# Antibody Fv design against an XRE-family HTH transcriptional regulator from Rhodocyclus

Target sequence: MSSVHDRFPRLVRQLRKARGWSQEQLAEQADLNRSYVGEIERGTAAPSLQTAEKLAQALDLQLSALLAQCERSAQGAAAAHARRGVFDGYSLLSRAESKE

Starting Fv, with heavy (HC) and light (LC) chains each numbered sequentially: VH: EVQLVESGGGLVQPGGSLRLSCAASGFNSSFYGFHWVRQAPGKGLEWVAAIMTITGRTYYADSVKGRFTISADTSKNTAYLQMNSLRAEDTAVYYCSRSAFGYGFPVWGQGTLVTVSS VL: DIQMTQSPSSLSASVGDRVTITCRASQDISDFLAWYQQKPGKAPKLLIYSATSLQSGVPSRFSGSRSGTDFTLTISSLQPEDFATYYCQQGLAYPFTFGQGTKVEIK

Folding the sequences together gives this model.
């Protein structure tokens, strides 16, 4: 359900840290309030589309690319889990596998 | 389809300069940066520099900081690598690539050889 | 900088073998891991992106997996055209970094 809602804050934090930026530096680059950036990263505030776009552009990304990554991460985890089912003689994680 | 063609490689003496070009044809809105990646003879891949097309921000490997400058001319869909104070260890095939966030480097050029030798 | 430690440096295998190459990141890189194939005299070719996603046009015998900071490229049944050098690459943090490569040779 809210997989993008849950993953977006984590991805923003991860990308910020990967650049060696503080939350204040990201807020400055995005023209946002520092405490608001902190709330977004912790998941205690949900950004508007405009705010999400400002964050993406500050990180050198289009918002669509950032959101697509959130969706791919959800699909990748689900796909890995699902393909773990029937092993040859039982070597897969059987609860997760479904034959497609 | 996006294609990349590098040019400007050649033989240069240590301390010399060379400018590489990467001409991109085609368009993909998912691509957000130009990158240079080099490979010394018989060695692995080394990322060198990037320019982000949205912000114009540049990033460099420590091995080339202060000597190399990456730039882009968006009207020509072309990136450049200005290489100054060249050293023997800069000898490599230089590849241009485009990045798509979360997709690595899906498009590469054919490479252009830079040889730094007396 | 994020270091990518690739293992093994080389391996010998026969057509039809299952081949596994591993790559370890020195810190969490999430799913920002790509695998490339490179043949002599050619540019690298993207095989896997986002750790597990197969690039368009790449045969389904190639797959990627992740466990924490450990990443694996698997070729389920090695074909003659798969003898090449393989690289992992992290794309989270600048400078982007590659593993040192794994040369897959005919046994």
């Amino acid at each position: 359900m809210s997989s993008v809602h849950d993953r977006f804050p984590r991805l923003v934090r991860q990308l910020r840290k990967a650049r060696g930026w503080s939350q204040e530096q990201l807020a400055e680059q995005a023209d946002l309030n520092r405490s608001y950036v902190g709330e977004i990263e912790r998941g205690t505030a949900a950004p508007s589309l405009q705010t999400a776009e400002k964050l993406a552009q500050a990180l050198d990304l289009q918002l669509s690319a950032l959101l697509a990554q959130c969706e791919r991460s959800a699909q990748g985890a689900a796909a890995a889990h699902a393909r773990r089912g029937v092993f040859d003689g039982y070597s897969l994680l059987s609860r997760a596998e479904s034959k497609e | 389809e996006v294609q990349l063609v590098e040019s400007g490689g050649g033989l240069v003496q240590p301390g010399g300069s060379l400018r590489l070009s990467c001409a991109a044809s085609g368009f993909n809105s998912s691509f957000y940066g130009f990158h240079w990646v080099r490979q010394a003879p018989g060695k692995g891949l080394e990322w060198v520099a990037a320019i982000m097309t949205i912000t114009g921000r540049t990033y460099y490997a420590d091995s080339v900081k202060g000597r190399f400058t990456i730039s882009a001319d968006t009207s020509k869909n072309t990136a450049y690598l200005q290489m100054n104070s060249l050293r023997a260890e800069d000898t490599a095939v230089y590849y241009c690539s485009r990045s798509a966030f979360g997709y690595g480097f899906p498009v590469w050029g054919q490479g252009t050889l830079v040889t730094v030798s007396s | 900088d994020i270091q990518m430690t690739q293992s093994p440096s080389s391996l010998s295998a026969s057509v039809g073998d299952r081949v596994t190459i591993t790559c370890r990141a020195s810190q969490d890189i999430s799913d920002f891991l790509a695998w490339y194939q490179q043949k002599p005299g050619k540019a690298p070719k993207l095989l896997i992106y986002s750790a597990t996603s197969l690039q368009s046009g790449v045969p389904s015998r190639f797959s990627g997996s992740r466990s924490g900071t450990d990443f694996t490229l698997t070729i389920s049944s090695l074909q003659p055209e798969d003898f090449a050098t393989y690289y992992c690459q992290q794309g989270l943090a600048y400078p982007f970094t590659f593993g040192q490569g794994t040369k897959v040779e005919i046994k």

All structures and binding changes described here come from computation, not measurement.

## 1. LC S30E

Replacing LC S30 in CDR-L1 with glutamate gives a large predicted loss. The serine only grazes target Q14, and the mutant cannot be placed reliably on the target. A longer, charged side chain may be hard to accommodate here, but no contacts are available to confirm this. The starting design remains the parent sequence.

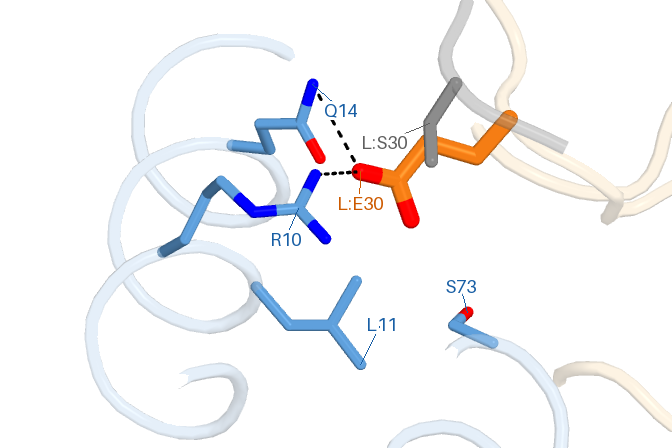
LC S30E with target R10, L11, Q14 and S73, showing the old side chain in gray, the new one in orange and target residues in blue. Throughout, dashed lines are the polar contacts of just the one model drawn; the text follows the consensus of the predictions, so the two can differ.

## 2. HC F101V

Computed binding goes down with HC F101V in CDR-H3. The phenylalanine lies against target L11, L15, L61, A65, L66 and Q69, and its backbone hydrogen-bonds to target R72. Valine just brushes A65, and the binder shifts, gaining some light-chain contacts but losing the HC Y103 hydrogen bond to R72. Valine is probably too small to cover this leucine-rich patch, and the parent sequence keeps F101.

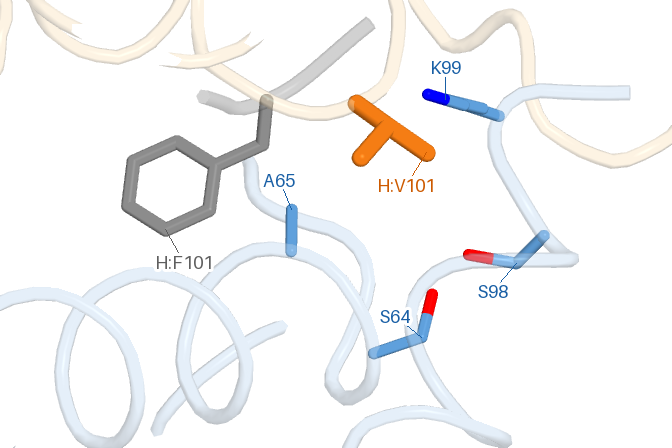
HC F101V with target S64, A65, S98 and K99, the old binder overlaid on the new pose.

## 3. HC G102N

HC G102N, also in CDR-H3, brings a predicted gain. Glycine makes only glancing contact with target Q69 and R72. With a shift in pose, asparagine rests against Q69 and hydrogen-bonds to it. Both side chains end in amides that can donate and accept hydrogen bonds, a pairing that likely accounts for the gain. This mutant becomes the parent sequence.

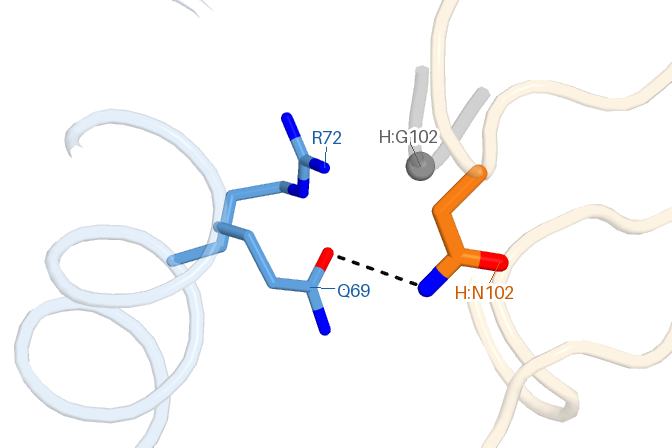
HC G102N with target Q69 and R72.

## 4. LC D31G

The predicted effect of LC D31G in CDR-L1 is negative. Aspartate hydrogen-bonds to target Q69, which glycine hardly reaches. As the binder moves, HC N102 also loses its bond to Q69, and HC F101 leaves target L15 and Q69. New contacts with target Q14, L61 and A65 do not compensate. The aspartate appears to help hold both chains around Q69, and it stays.

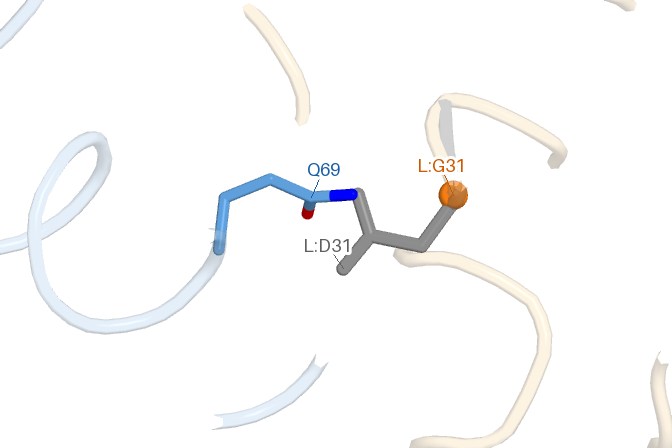
LC D31G with target Q69, the old binder superimposed on the new pose.

## 5. HC Y103F

With HC Y103F in CDR-H3, computed binding goes down. Tyrosine leans on target R72 and hydrogen-bonds to it, whereas phenylalanine has no persistent target contact in the shifted pose. The two differ only by a hydroxyl, so that group probably keeps the ring engaged with the arginine. The replacement is dropped.

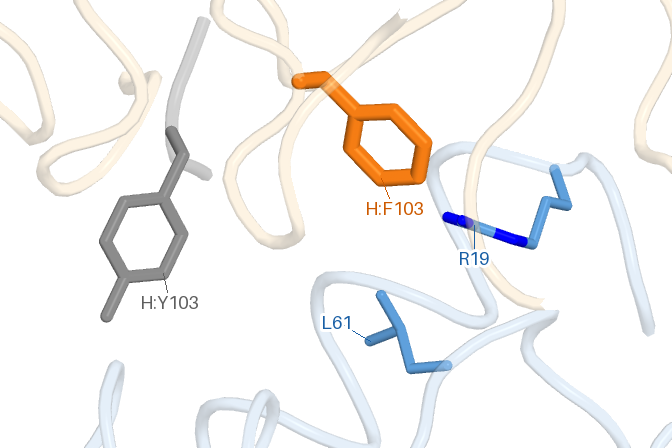
HC Y103F with target R19 and L61, the old binder overlaid on the new pose.

## 6. HC R57Y/LC L92S

Combining HC R57Y in CDR-H2 with LC L92S in CDR-L3 produces a large predicted loss. In the parent sequence, the arginine forms a salt bridge with target D60 and hydrogen-bonds to target Q29 and the A58 backbone. The leucine sits against target Q14 and A18. The mutant has no dependable pose. Losing either the positive charge or the nonpolar bulk could be responsible, and neither replacement is kept.

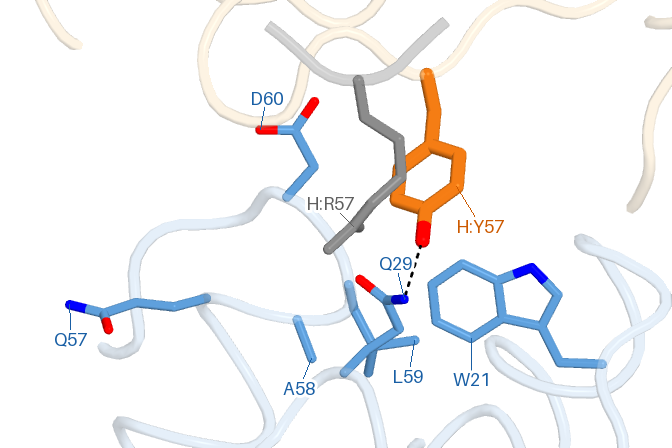
HC R57Y with target W21, Q29, Q57, A58, L59 and D60.

## 7. HC R57K/Y103I

Computed binding goes down sharply for HC R57K/Y103I, in CDR-H2 and CDR-H3. Lysine keeps the charge but only skims target W21 and Q29, without arginine's hydrogen bonds or its salt bridge to target D60. Isoleucine gives up tyrosine's hold on target R72, and the shift pulls LC L92 off target Q14. Arginine's branched tip may bridge partners that lysine cannot, although the two replacements' effects cannot be separated. The parent sequence is unchanged.

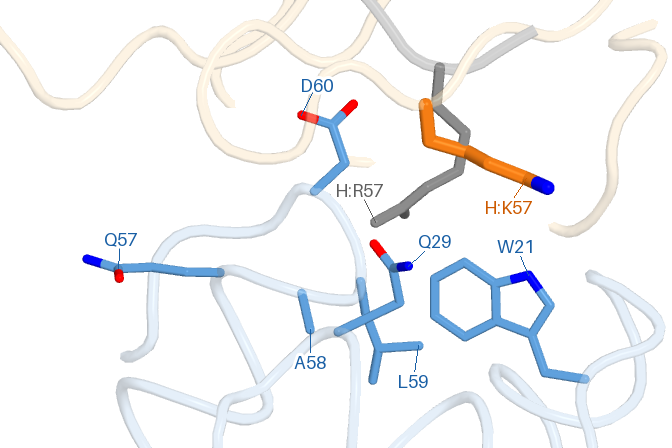
HC R57K with target W21, Q29, Q57, A58, L59 and D60.

## 8. HC M52G

For HC M52G in CDR-H2, the predicted effect is positive. Methionine presses against target D60, while glycine scarcely meets it. In the adjusted pose, however, HC I54 gains contact with target Q57 and D60, including a hydrogen bond from its own backbone to D60. HC Y59 loses its bond to D60. Removing the bulky side chain seems to let the loop settle closer around the aspartate. The parent sequence now carries HC M52G/G102N.

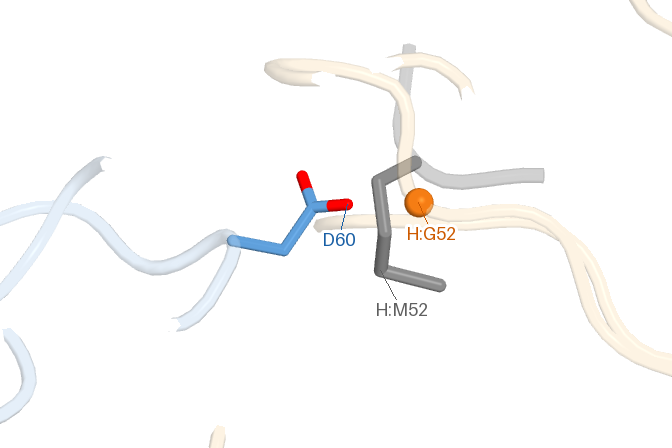
HC M52G with target D60.

## 9. HC I54N

A large predicted loss follows HC I54N in CDR-H2. Isoleucine nestles against target Q57, D60 and L61. Asparagine keeps the backbone bond to D60 and adds a hydrogen bond to the Q57 backbone, but it loses L61, and the binder adopts a different pose. Nonpolar contact with the leucine seems to matter more than the added bond, and I54 is retained.

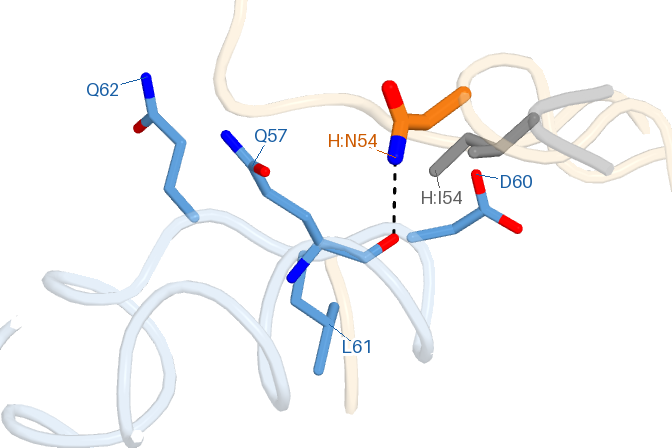
HC I54N with target Q57, D60, L61 and Q62.

## 10. LC S30L

LC S30L in CDR-L1 sends computed binding steeply down. Leucine makes fuller contact with target Q14 than serine does, but the binder shifts, separating LC L92 from Q14 and HC F101 from target L11. The new contact may come at the expense of a better overall fit. Serine stays in the parent sequence.

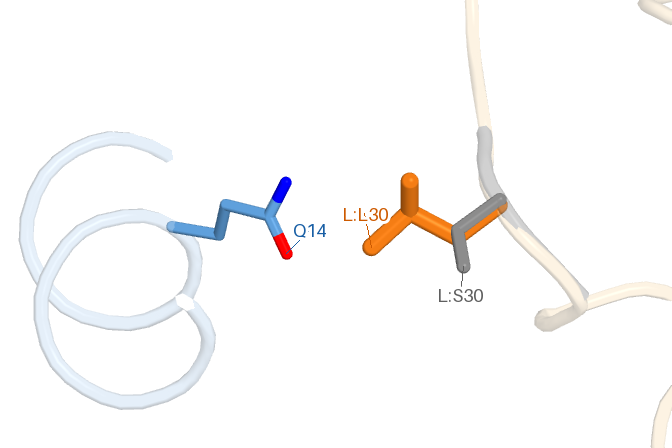
LC S30L with target Q14, the old binder superimposed on the new pose.

## 11. HC Y32V/LC D31L

The predicted effect of HC Y32V/LC D31L, in CDR-H1 and CDR-L1, is strongly negative. The tyrosine normally rests on target L61 and the aspartate hydrogen-bonds to target Q69, but no trustworthy complex emerges for the mutant. Leucine's side chain cannot make that bond, which fits the loss seen with LC D31G, though the valine may also contribute. Both replacements are discarded.

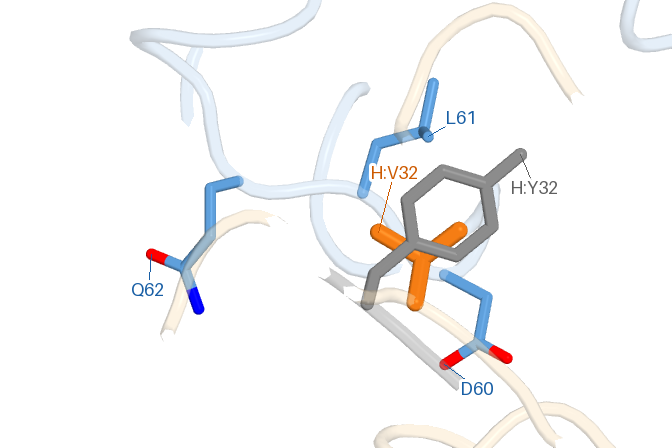
HC Y32V with target D60, L61 and Q62.

## 12. HC Y32D/LC G91N

Computed binding goes up with HC Y32D/LC G91N, in CDR-H1 and CDR-L3. Aspartate lies against target L61, as tyrosine did, and neither glycine nor asparagine at LC 91 makes lasting contact with the target. The pose shifts, but the contacts do not explain the gain, and neither replacement can be credited alone. Both join the parent sequence.

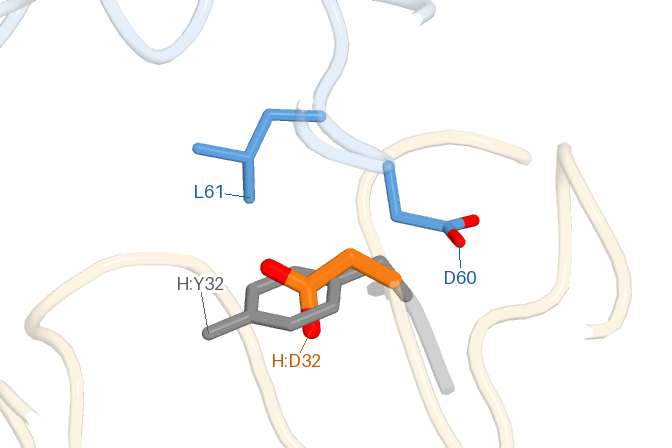
HC Y32D with target D60 and L61.

## 13. HC F101K

HC F101K in CDR-H3 results in a large predicted loss. Phenylalanine covers the patch around target L11, L15, L61 and L66, and with lysine the binder's placement becomes uncertain. Burying a charge among leucines is likely to be costly. Together with the valine mutant, this suggests that the site needs both bulk and nonpolar character, and F101 remains.

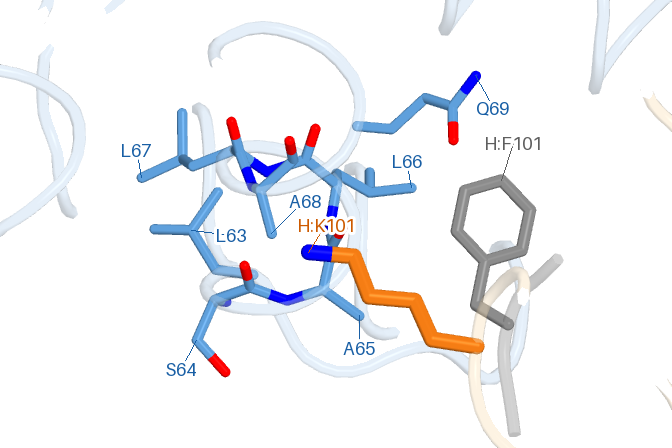
HC F101K with target residues L63 through Q69, the mutant overlaid on the earlier design's pose.

## 14. LC S30I

Computed binding is essentially unchanged by LC S30I in CDR-L1. Like leucine, isoleucine contacts target Q14 more fully than serine, while LC L92 loses Q14 and HC F101 loses target L11. This time LC F32 gains contact with target Q69, which may offset those losses. The parent sequence also differs from the one used for leucine, so side-chain shape need not explain the contrast. Serine is kept.

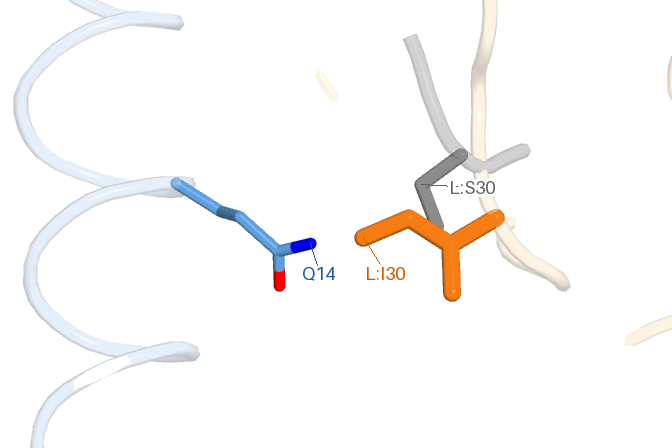
LC S30I with target Q14.

## 15. HC I54V/LC L92I

HC I54V/LC L92I, in CDR-H2 and CDR-L3, gives a predicted loss. Valine still meets target D60 and L61 but loses target Q57 and the backbone bond to D60. The new isoleucine keeps target A18 but not Q14. In the shifted pose, HC R57 loses target W21 and its D60 salt bridge, and HC D32 leaves L61, despite added contacts with target D60, Q62 and R72. Side-chain shape probably matters at one or both positions, and the pair is not adopted.

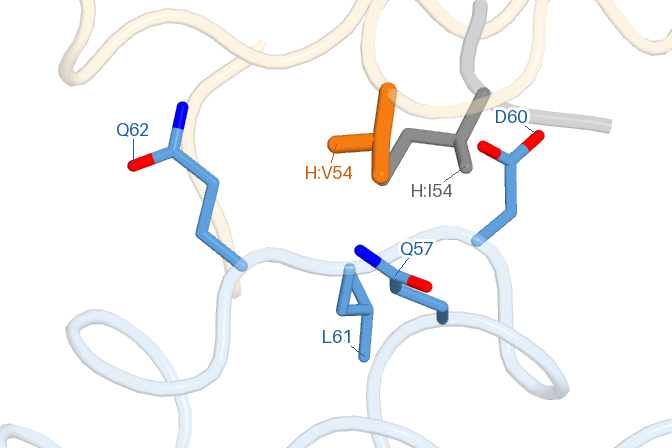
HC I54V with target Q57, D60, L61 and Q62.

## Final design

The best design is mutant 12, carrying HC Y32D/M52G/G102N and LC G91N. It shows a large predicted gain over the start, and its interface is modelled with confidence.

Final sequence: VH: EVQLVESGGGLVQPGGSLRLSCAASGFNSSFDGFHWVRQAPGKGLEWVAAIGTITGRTYYADSVKGRFTISADTSKNTAYLQMNSLRAEDTAVYYCSRSAFNYGFPVWGQGTLVTVSS VL: DIQMTQSPSSLSASVGDRVTITCRASQDISDFLAWYQQKPGKAPKLLIYSATSLQSGVPSRFSGSRSGTDFTLTISSLQPEDFATYYCQQNLAYPFTFGQGTKVEIK

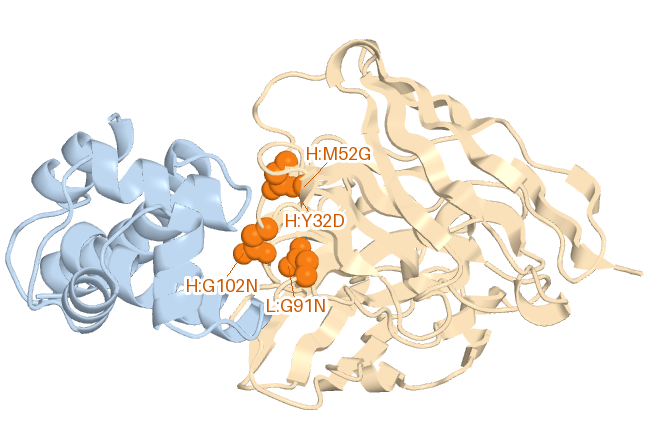
The whole final complex, with the target in pale blue, the binder in pale orange and side chains that differ from the start as orange spheres.

## What this target wants from a binder

The predictions favor a large nonpolar side chain at HC 101, where phenylalanine covers target L11, L15, A65 and L66 in the helices and L61 in a loop. Beside it, target Q69 is best served by hydrogen-bonding partners, HC N102 and LC D31. Tyrosine is preferred to phenylalanine at HC 103, although its contact with target R72 is not a steady part of the final interface.

Around target D60, the predictions favor a close-fitting CDR-H2. Glycine at HC 52 appears to make room, the backbones of HC T53, I54 and T55 supply hydrogen bonds, and the I54 side chain reaches target L61. HC R57 adds the salt bridge and also engages target W21, Q29 and A58. On the light chain, L92 lies against target Q14 and A18, with A93 also meeting A18. HC R57 and LC L92 look worth keeping, though each was replaced only in combination, and HC D32 and LC N91 are supported only as a pair.

The predictions argue against a small or charged residue at HC 101, asparagine at HC 54, and removing the carboxylate at LC 31. Enlarging LC S30 is neutral at best, so an added contact should be weighed against the contacts it displaces.